# Minibinder variants against arsenate reductase

The target is arsenate reductase from the Terrabacteria group.

Target sequence: MPEPGRSVQIFGTDRDQATRAAVRFFKERRIAIHQVDLARKPIARGELRRFVERLGARALLDEGSKAYRDGGLAYVRMDDDEIVERLLATPALLRLPLVRFGDDVAAGRDEPTWKGWLARGSV

Starting binder sequence: GIDEEVEFLEHYVEEALRDGEYEDAEYYLNDLKGARFVARQHRRGKTFAQVAEIARRRLRANPDDKVAQGMLYAAEEMADEERRAQ

Folding the sequences together gives this model.
């Protein structure tokens, strides 16, 4: 049974392998998962802001994505506010999954970071 | 399960209010109202697919019905979860 006091929020899509890897990682370790399927609804601005505050907006851009290439974003100078607006308008730009464990956040497939959270949380 | 979803959303509403994030609180509250509706209908014997269809009818009448958007989201997620657990 998942433990409600130790939970993670995962924003992503089922078709994204990195999202599935995050779900598997936390499920195997019996962490309660709240999964938000971005194919079904957009991320809220305040949810995205939590990631921006910790990581910077550029860390949330998937520079390998088709959306990034098609938008010519390698040739556009953007501050954090502009990046946020583009991420909200074009979720395909997001470096999925976005994973939150309390006040801690990570973007992309980042198992070392997730592992560190769980080691600290068990103290 | 749908009861866990309700519990997560209750927590996120509370967190958003505590943090002064009122747009987020409203967002989560609409989802919470939707998830509570889904939980009630399922306890009364409807499948999650049936509840999703109730939500779809409301959204056809008013696409901006935020509670119905939450109903649909929760019902579809729970239907998928049940299918994966078979």
């Amino acid at each position: 049974m998942p433990e409600p006091g130790r939970s993670v929020q995962i924003f992503g899509t089922d078709r994204d392998q990195a999202t599935r890897a995050a779900v598997r990682f936390f499920k195997e370790r019996r962490i309660a998962i709240h999964q938000v399927d971005l194919a079904r609804k957009p991320i809220a601005r305040g949810e995205l802001r939590r990631f921006v505050e910790r990581l910077g907006a550029r860390a949330l851009l998937d520079e390998g994505s088709k959306a990034y290439r098609d938008g010519g974003l390698a040739y556009v100078r953007m501050d954090d506010d502009e990046i946020v607006e583009r991420l909200l308008a074009t979720p395909a730009l997001l470096r999925l999954p976005l994973v939150r464990f309390g006040d801690d956040v990570a973007a992309g497939r980042d198992e070392p970071t997730w592992k560190g959270w769980l080691a600290r949380g068990s103290v | 399960g749908i009861d866990e979803e309700v519990e997560f959303l209750e927590h996120y509403v509370e967190e958003a209010l505590r943090d002064g994030e009122y747009e987020d609180a409203e967002y989560y509250l609409n989802d919470l109202k939707g998830a509570r509706f889904v939980a009630r209908q399922h306890r009364r014997g409807k499948t999650f697919a049936q509840v999703a269809e109730i939500a779809r009818r409301r959204l056809r009448a008013n696409p901006d019905d935020k509670v119905a958007q939450g109903m649909l989201y929760a019902a579809e997620e729970m239907a998928d979860e049940e299918r994966r657990a078979q």

None of these binders has been made or tested, and all structures and binding effects are computed predictions.

1. Here is the prediction for E15I: binding is sharply down from the starting design. Glu15, on the binder's first helix, forms salt bridges with the target's Arg50 and Arg100. With isoleucine there, the binder cannot be placed on the target with confidence, which suggests that a negative charge between these arginines is an important anchor.

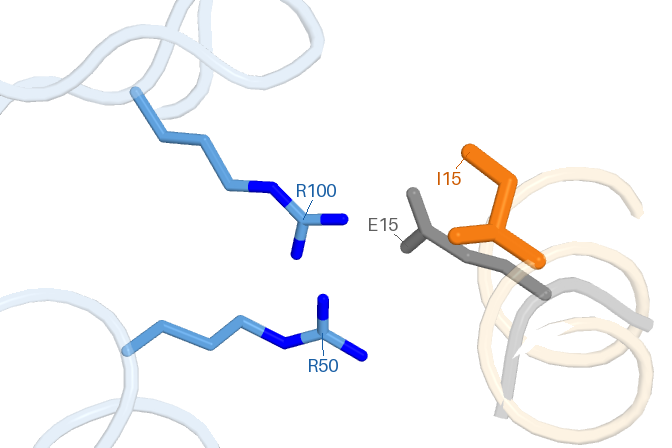
E15I beside target Arg50 and Arg100, with the old side chain in gray, the new one in orange and target residues in blue. Only one of the repeated predictions is pictured each time, with dashes for its possible hydrogen bonds; some don't hold up in repeat predictions, and the text doesn't count them.

2. The expected effect of Y73F is that binding gets much weaker. Tyr73, on the binder's fourth helix, rests against target Arg40 and Lys41 and hydrogen-bonds to the backbone of target Asp37. Phenylalanine lacks only the hydroxyl, yet the variant has no reliable bound arrangement. The ring's polar tip seems to matter, and the starting design remains the incumbent.

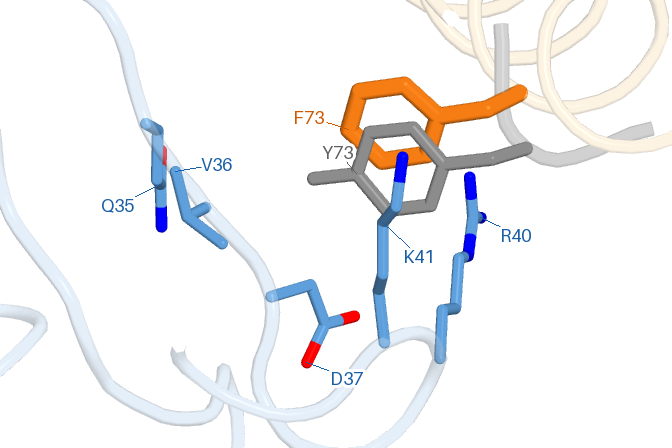
Y73F with target Gln35, Val36, Asp37, Arg40 and Lys41.

3. What E7F does to predicted binding is strengthen it greatly. Glu7, on the binder's first helix, has no stable partner, whereas phenylalanine lies against the target's Met1, Pro2 and Pro4. Covering these nonpolar residues with an aromatic ring probably supplies the gain. Elsewhere, binder Glu76 gains packing against target Arg40, while binder Asp24 loses its contact with target Gly46 and binder Tyr27 and Tyr73 lose their hydrogen bonds. E7F is carried forward.

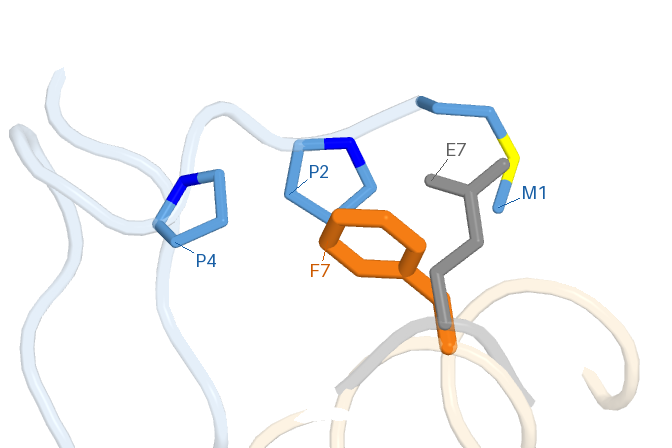
E7F with Met1, Pro2 and Pro4 of the target.

4. Swapping in E21D is predicted to leave a far weaker binder than the incumbent. Glu21, in a binder loop, pairs with target Arg49, but the shorter aspartate pairs with target Arg50 instead. The charge is unchanged, so reach may be the issue. Binder Asp24 and Tyr73 recover their earlier contacts, but that does not rescue the variant.

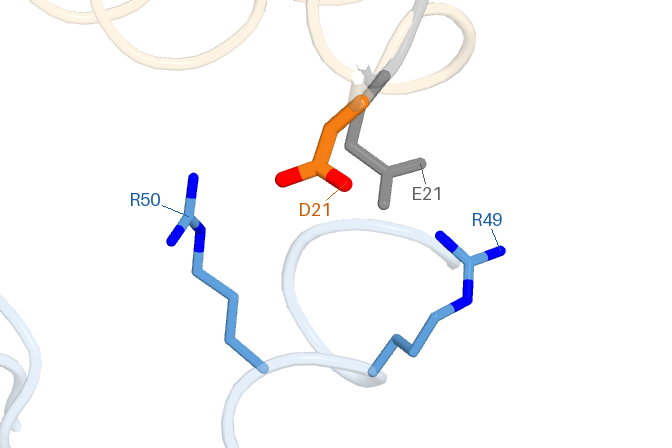
E21D alongside target Arg49 and Arg50.

5. The call for E5S is that predicted binding is well down. Glu5, on the binder's first helix, hydrogen-bonds to target His34. Serine, probably too short to span the gap, makes no lasting contact. Among the changes farther away, binder Glu77 loses its salt bridge to target Arg40.

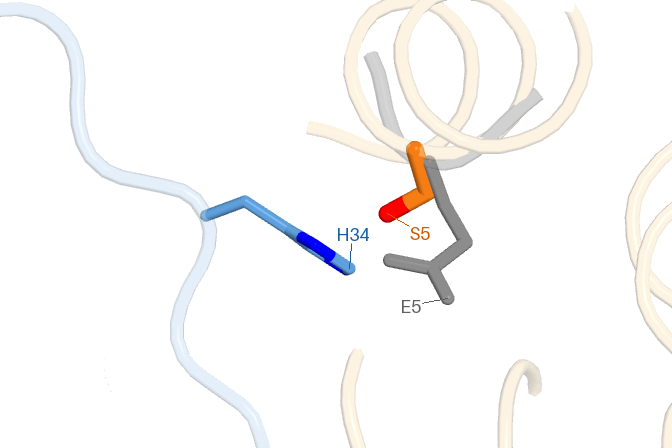
E5S and the target's His34.

6. The modelled effect of Y12L is much weaker binding. Tyr12, on the binder's first helix, sits against target Gln9 and His34 and hydrogen-bonds to the histidine. Leucine only grazes these residues and target Arg100. Being hydrophobic is apparently not enough where tyrosine offers both a broad ring and a hydroxyl.

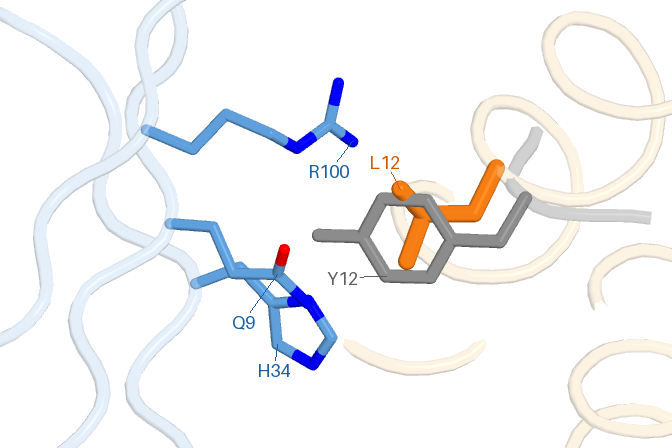
Y12L with target Gln9, His34 and Arg100.

7. What E77K is expected to do to binding is strengthen it. Glu77, on the binder's fourth helix, forms a salt bridge with target Arg40 but also sits near the negative charge of target Asp37. Lysine gives up the bridge and hydrogen-bonds to the backbone of target Gln35, while binder Tyr73 regains its bond to the Asp37 backbone. Less repulsion and these backbone contacts plausibly outweigh the loss. The incumbent now carries E7F and E77K.

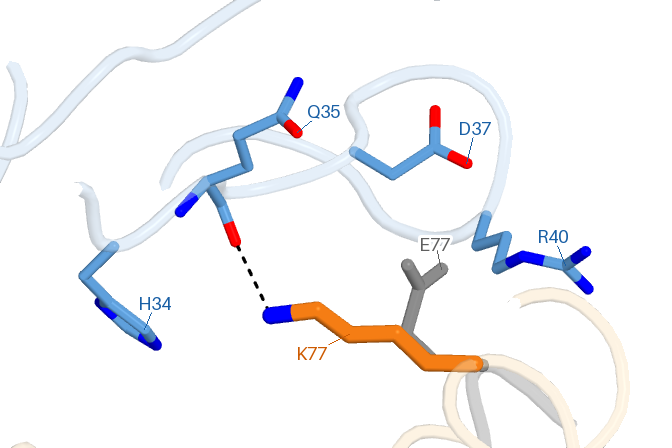
E77K with target His34, Gln35, Asp37 and Arg40.

8. Swapping in E76Q gives a design predicted to bind more weakly than the new incumbent. Glu76, on the binder's fourth helix, forms a salt bridge with target Arg40. Glutamine still touches that arginine and hydrogen-bonds to it. Since the side chains are nearly the same size, the missing charge is the likeliest cause.

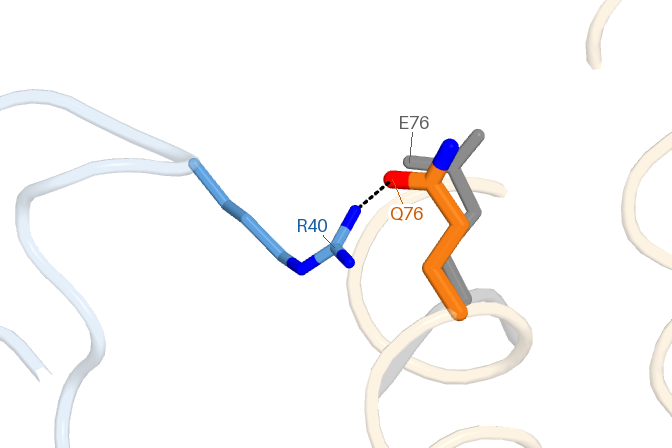
E76Q next to target Arg40.

9. For E21I, the prediction is that binding is down. The binder's loop loses its salt bridge to target Arg49, and isoleucine only brushes target Gly46 and Arg50. Binder Asp24 also lets go of Arg49, bonding to the backbone of target Gly46 and Glu47, and binder Tyr12 loses its hydrogen bond to target His34. A nonpolar side chain seems a poor match for this charged patch.

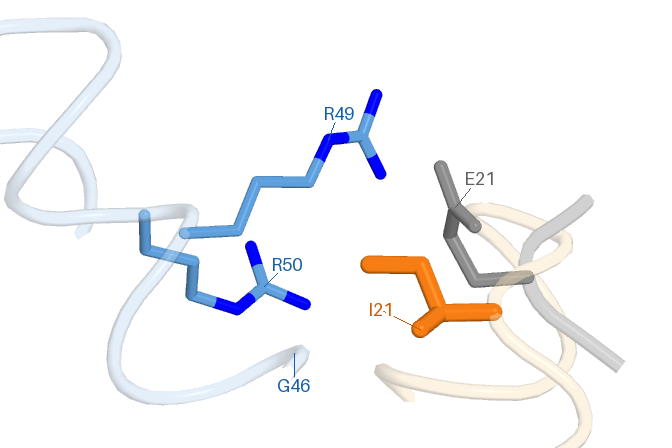
E21I with Gly46, Arg49 and Arg50 of the target.

10. The computed effect of F8S is that binding gets far weaker. Phe8, on the binder's first helix, nestles among target Pro2, Ser7, Ile33 and His34, and serine reaches only His34. The neighboring binder residue Phe7 also loses its hold on target Met1, Pro2 and Pro4, so the ring at position 8 may help position the target's N-terminal stretch.

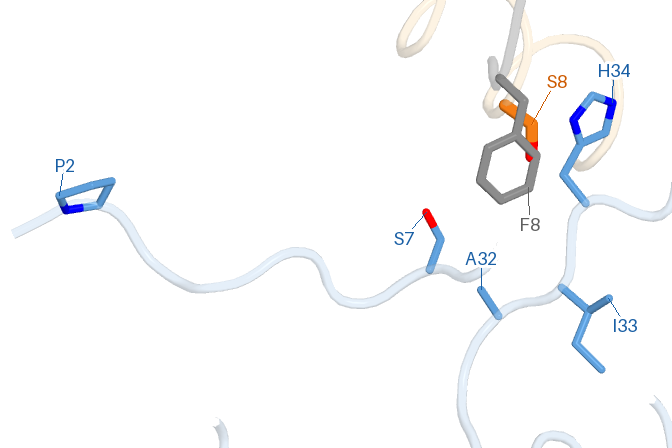
F8S with target Pro2, Ser7, Ala32, Ile33 and His34.

11. What E5L does to modelled binding is weaken it severely. Leucine cannot reproduce the hydrogen bond from binder Glu5 to target His34, and it hardly meets that residue. Binder Phe8 picks up target Ala32, while binder Phe7 slips off target Pro4. Taken with the serine variant, this suggests that position 5 needs both length and a polar end.

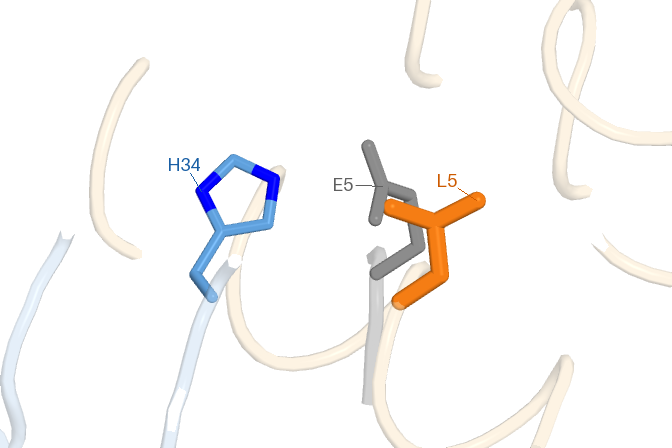
E5L beside target His34.

12. Swapping in Y27E is expected to leave a much weaker binder. In the incumbent, Tyr27 on the second helix hydrogen-bonds to target Lys41 and leans on target Ala44. Glutamate could in principle pair with the lysine, but it makes only a glancing contact with Ala44. The salt bridge from binder Asp24 to target Arg49 also disappears. Losing the ring's packing may be part of the cost.

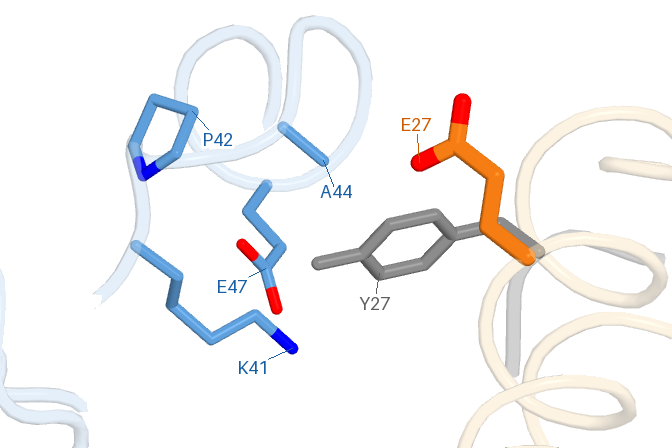
Y27E with target Lys41, Pro42, Ala44 and Glu47.

13. Here is the call for E21D, now in a binder that carries E77K: predicted binding is down. This time aspartate keeps the salt bridge that binder Glu21 makes with target Arg49, so the contacts do not explain the loss. In both backgrounds, however, the longer glutamate is preferred.

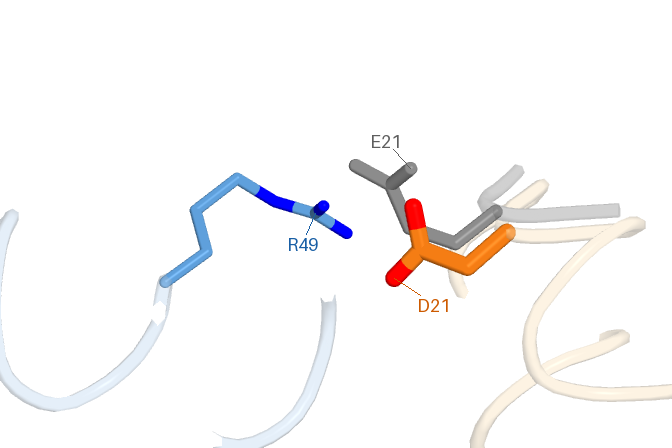
E21D and the target's Arg49.

14. The predicted effect of Y12I is that binding gets weaker. Isoleucine skims target Gln9, His34 and Glu47, without the close packing or hydrogen bond of binder Tyr12. Binder Phe8 loses touch with target Ile33, and binder Asp24 trades target Arg49 for backbone hydrogen bonds. As with leucine, a branched aliphatic side chain appears unable to stand in for tyrosine.

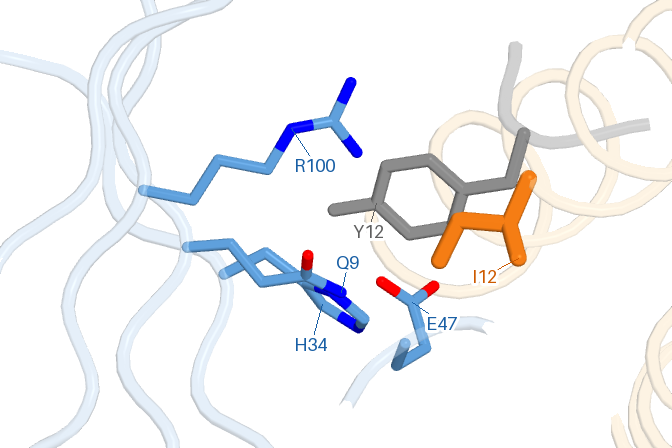
Y12I with target Gln9, His34, Glu47 and Arg100.

15. What Y73N does to computed binding is weaken it greatly. Asparagine still touches target Lys41 but lacks the contacts of binder Tyr73 with target Arg40 and the Asp37 backbone. Elsewhere, binder Glu15 ends up near the like charge of target Glu47. Since phenylalanine also fares badly, this position seems to need the ring and hydroxyl together.

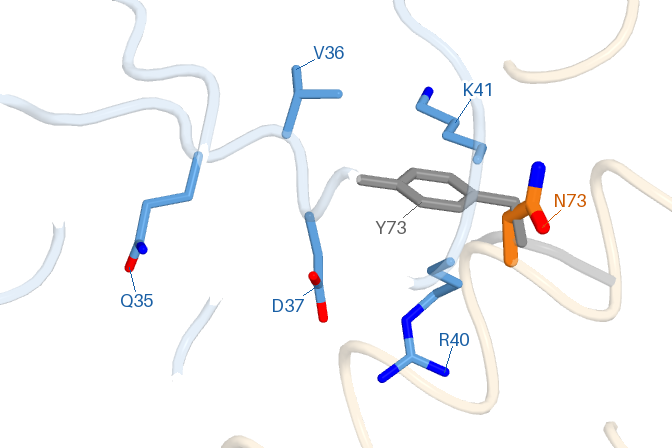
Y73N alongside target Gln35, Val36, Asp37, Arg40 and Lys41.

16. Swapping in D24L is predicted to make a stronger binder. Asp24, on the binder's second helix, has a salt bridge to target Arg49 that comes and goes across variants. Leucine instead settles against target Gly46. Glycine leaves the backbone exposed, and covering it may be worth more than an easily lost ion pair, even though binder Glu21 now lies near the negative charge of target Glu53. D24L joins E7F and E77K in the incumbent.

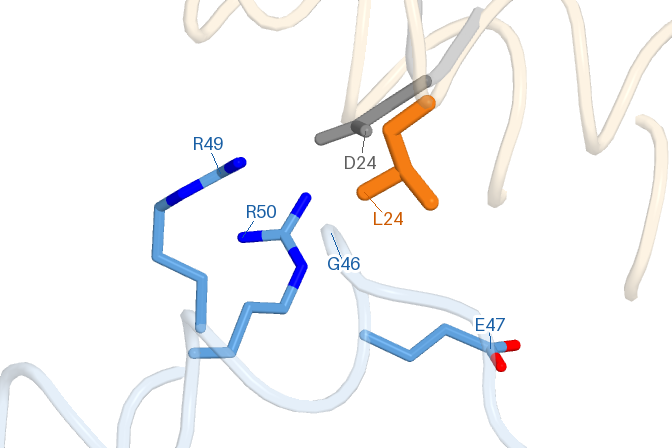
D24L with target Gly46, Glu47, Arg49 and Arg50.

17. The prediction for R84M is that binding is about flat. Arg84, near the end of the binder's fourth helix, forms a salt bridge with target Asp14, while methionine finds no consistent partner. That ion pair apparently contributes little, and the incumbent keeps its arginine.

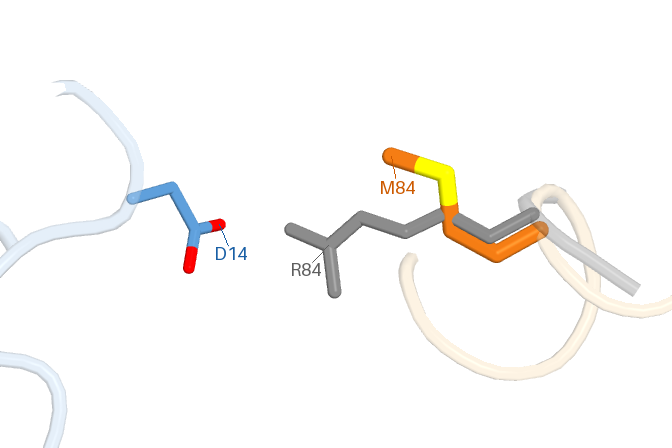
R84M next to target Asp14.

18. The expected effect of F8Y is that binding gets neither clearly stronger nor weaker. Tyrosine keeps the contacts of binder Phe8 with target Ser7 and His34 but drops those with Pro2 and Ile33. Set against the serine variant, this suggests that having an aromatic ring matters more than its exact contacts. The mutation is not carried forward.

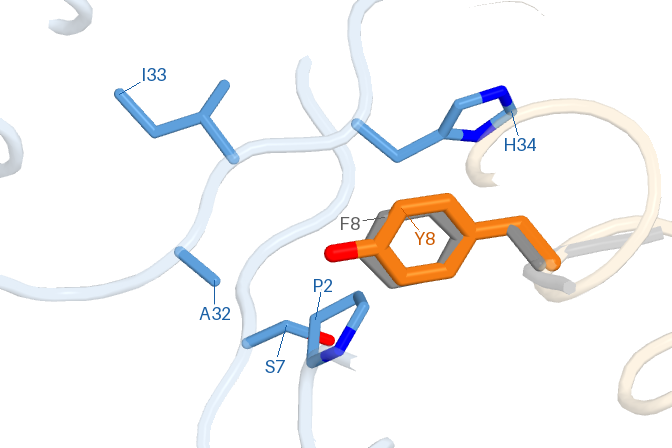
F8Y with Pro2, Ser7, Ala32, Ile33 and His34 of the target.

19. What Y27H does to predicted binding is leave it roughly as it is. Histidine stays against target Ala44 but lacks the hydrogen bond from binder Tyr27 to target Lys41. Given the glutamate result, a ring over Ala44 seems more important than that bond. The incumbent is unchanged.

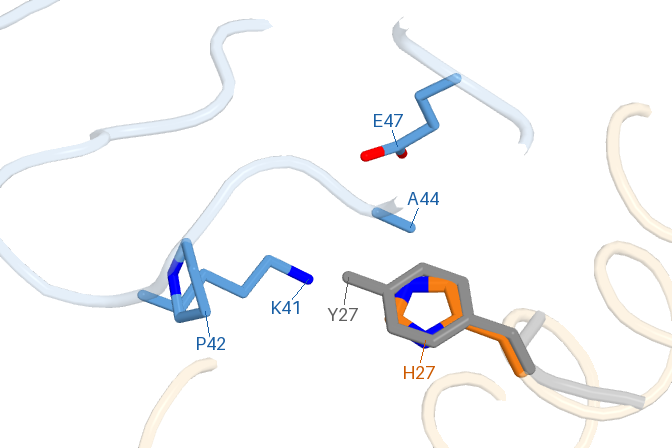
Y27H beside target Lys41, Pro42, Ala44 and Glu47.

The best design of the series carries E7F, D24L and E77K. It is predicted to bind far better than the starting design, and its interface is modelled with confidence.

Final binder sequence: GIDEEVFFLEHYVEEALRDGEYELAEYYLNDLKGARFVARQHRRGKTFAQVAEIARRRLRANPDDKVAQGMLYAAEKMADEERRAQ

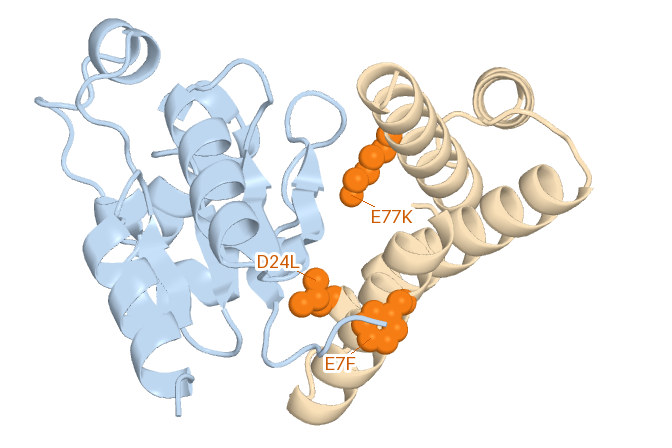
The whole final complex, with the target in pale blue, the binder in pale orange and the side chains changed by E7F, D24L and E77K as orange spheres.

Against this target, the predictions favor a first helix rich in aromatic rings. Binder Phe7 covers the target's N-terminal methionine and prolines, phenylalanine or tyrosine at position 8 meets target Ser7 and His34, and binder Tyr12 lies on target Gln9 and His34. Binder Glu5 adds a long, polar link to the same histidine. Serine at positions 5 or 8 is disfavored, as are the aliphatic replacements tried at 5 and 12.

The predictions also favor glutamates facing the target's arginines: binder Glu15 for Arg50 and Arg100, binder Glu21 for Arg49, and binder Glu76 for Arg40. Neutral replacements there are best avoided, as is shortening Glu21. Binder Asp19, Tyr28, Asp31 and Asp80 make further polar contacts, but no variant tests them.

Not every salt bridge is worth keeping, though. The modelled interface does better with leucine at binder position 24, over target Gly46, and with lysine at position 77, where glutamate sits close to target Asp37. Finally, around target Arg40, Lys41 and Ala44, the predictions favor a full tyrosine at binder position 73, and a ring such as tyrosine or histidine over glutamate at position 27.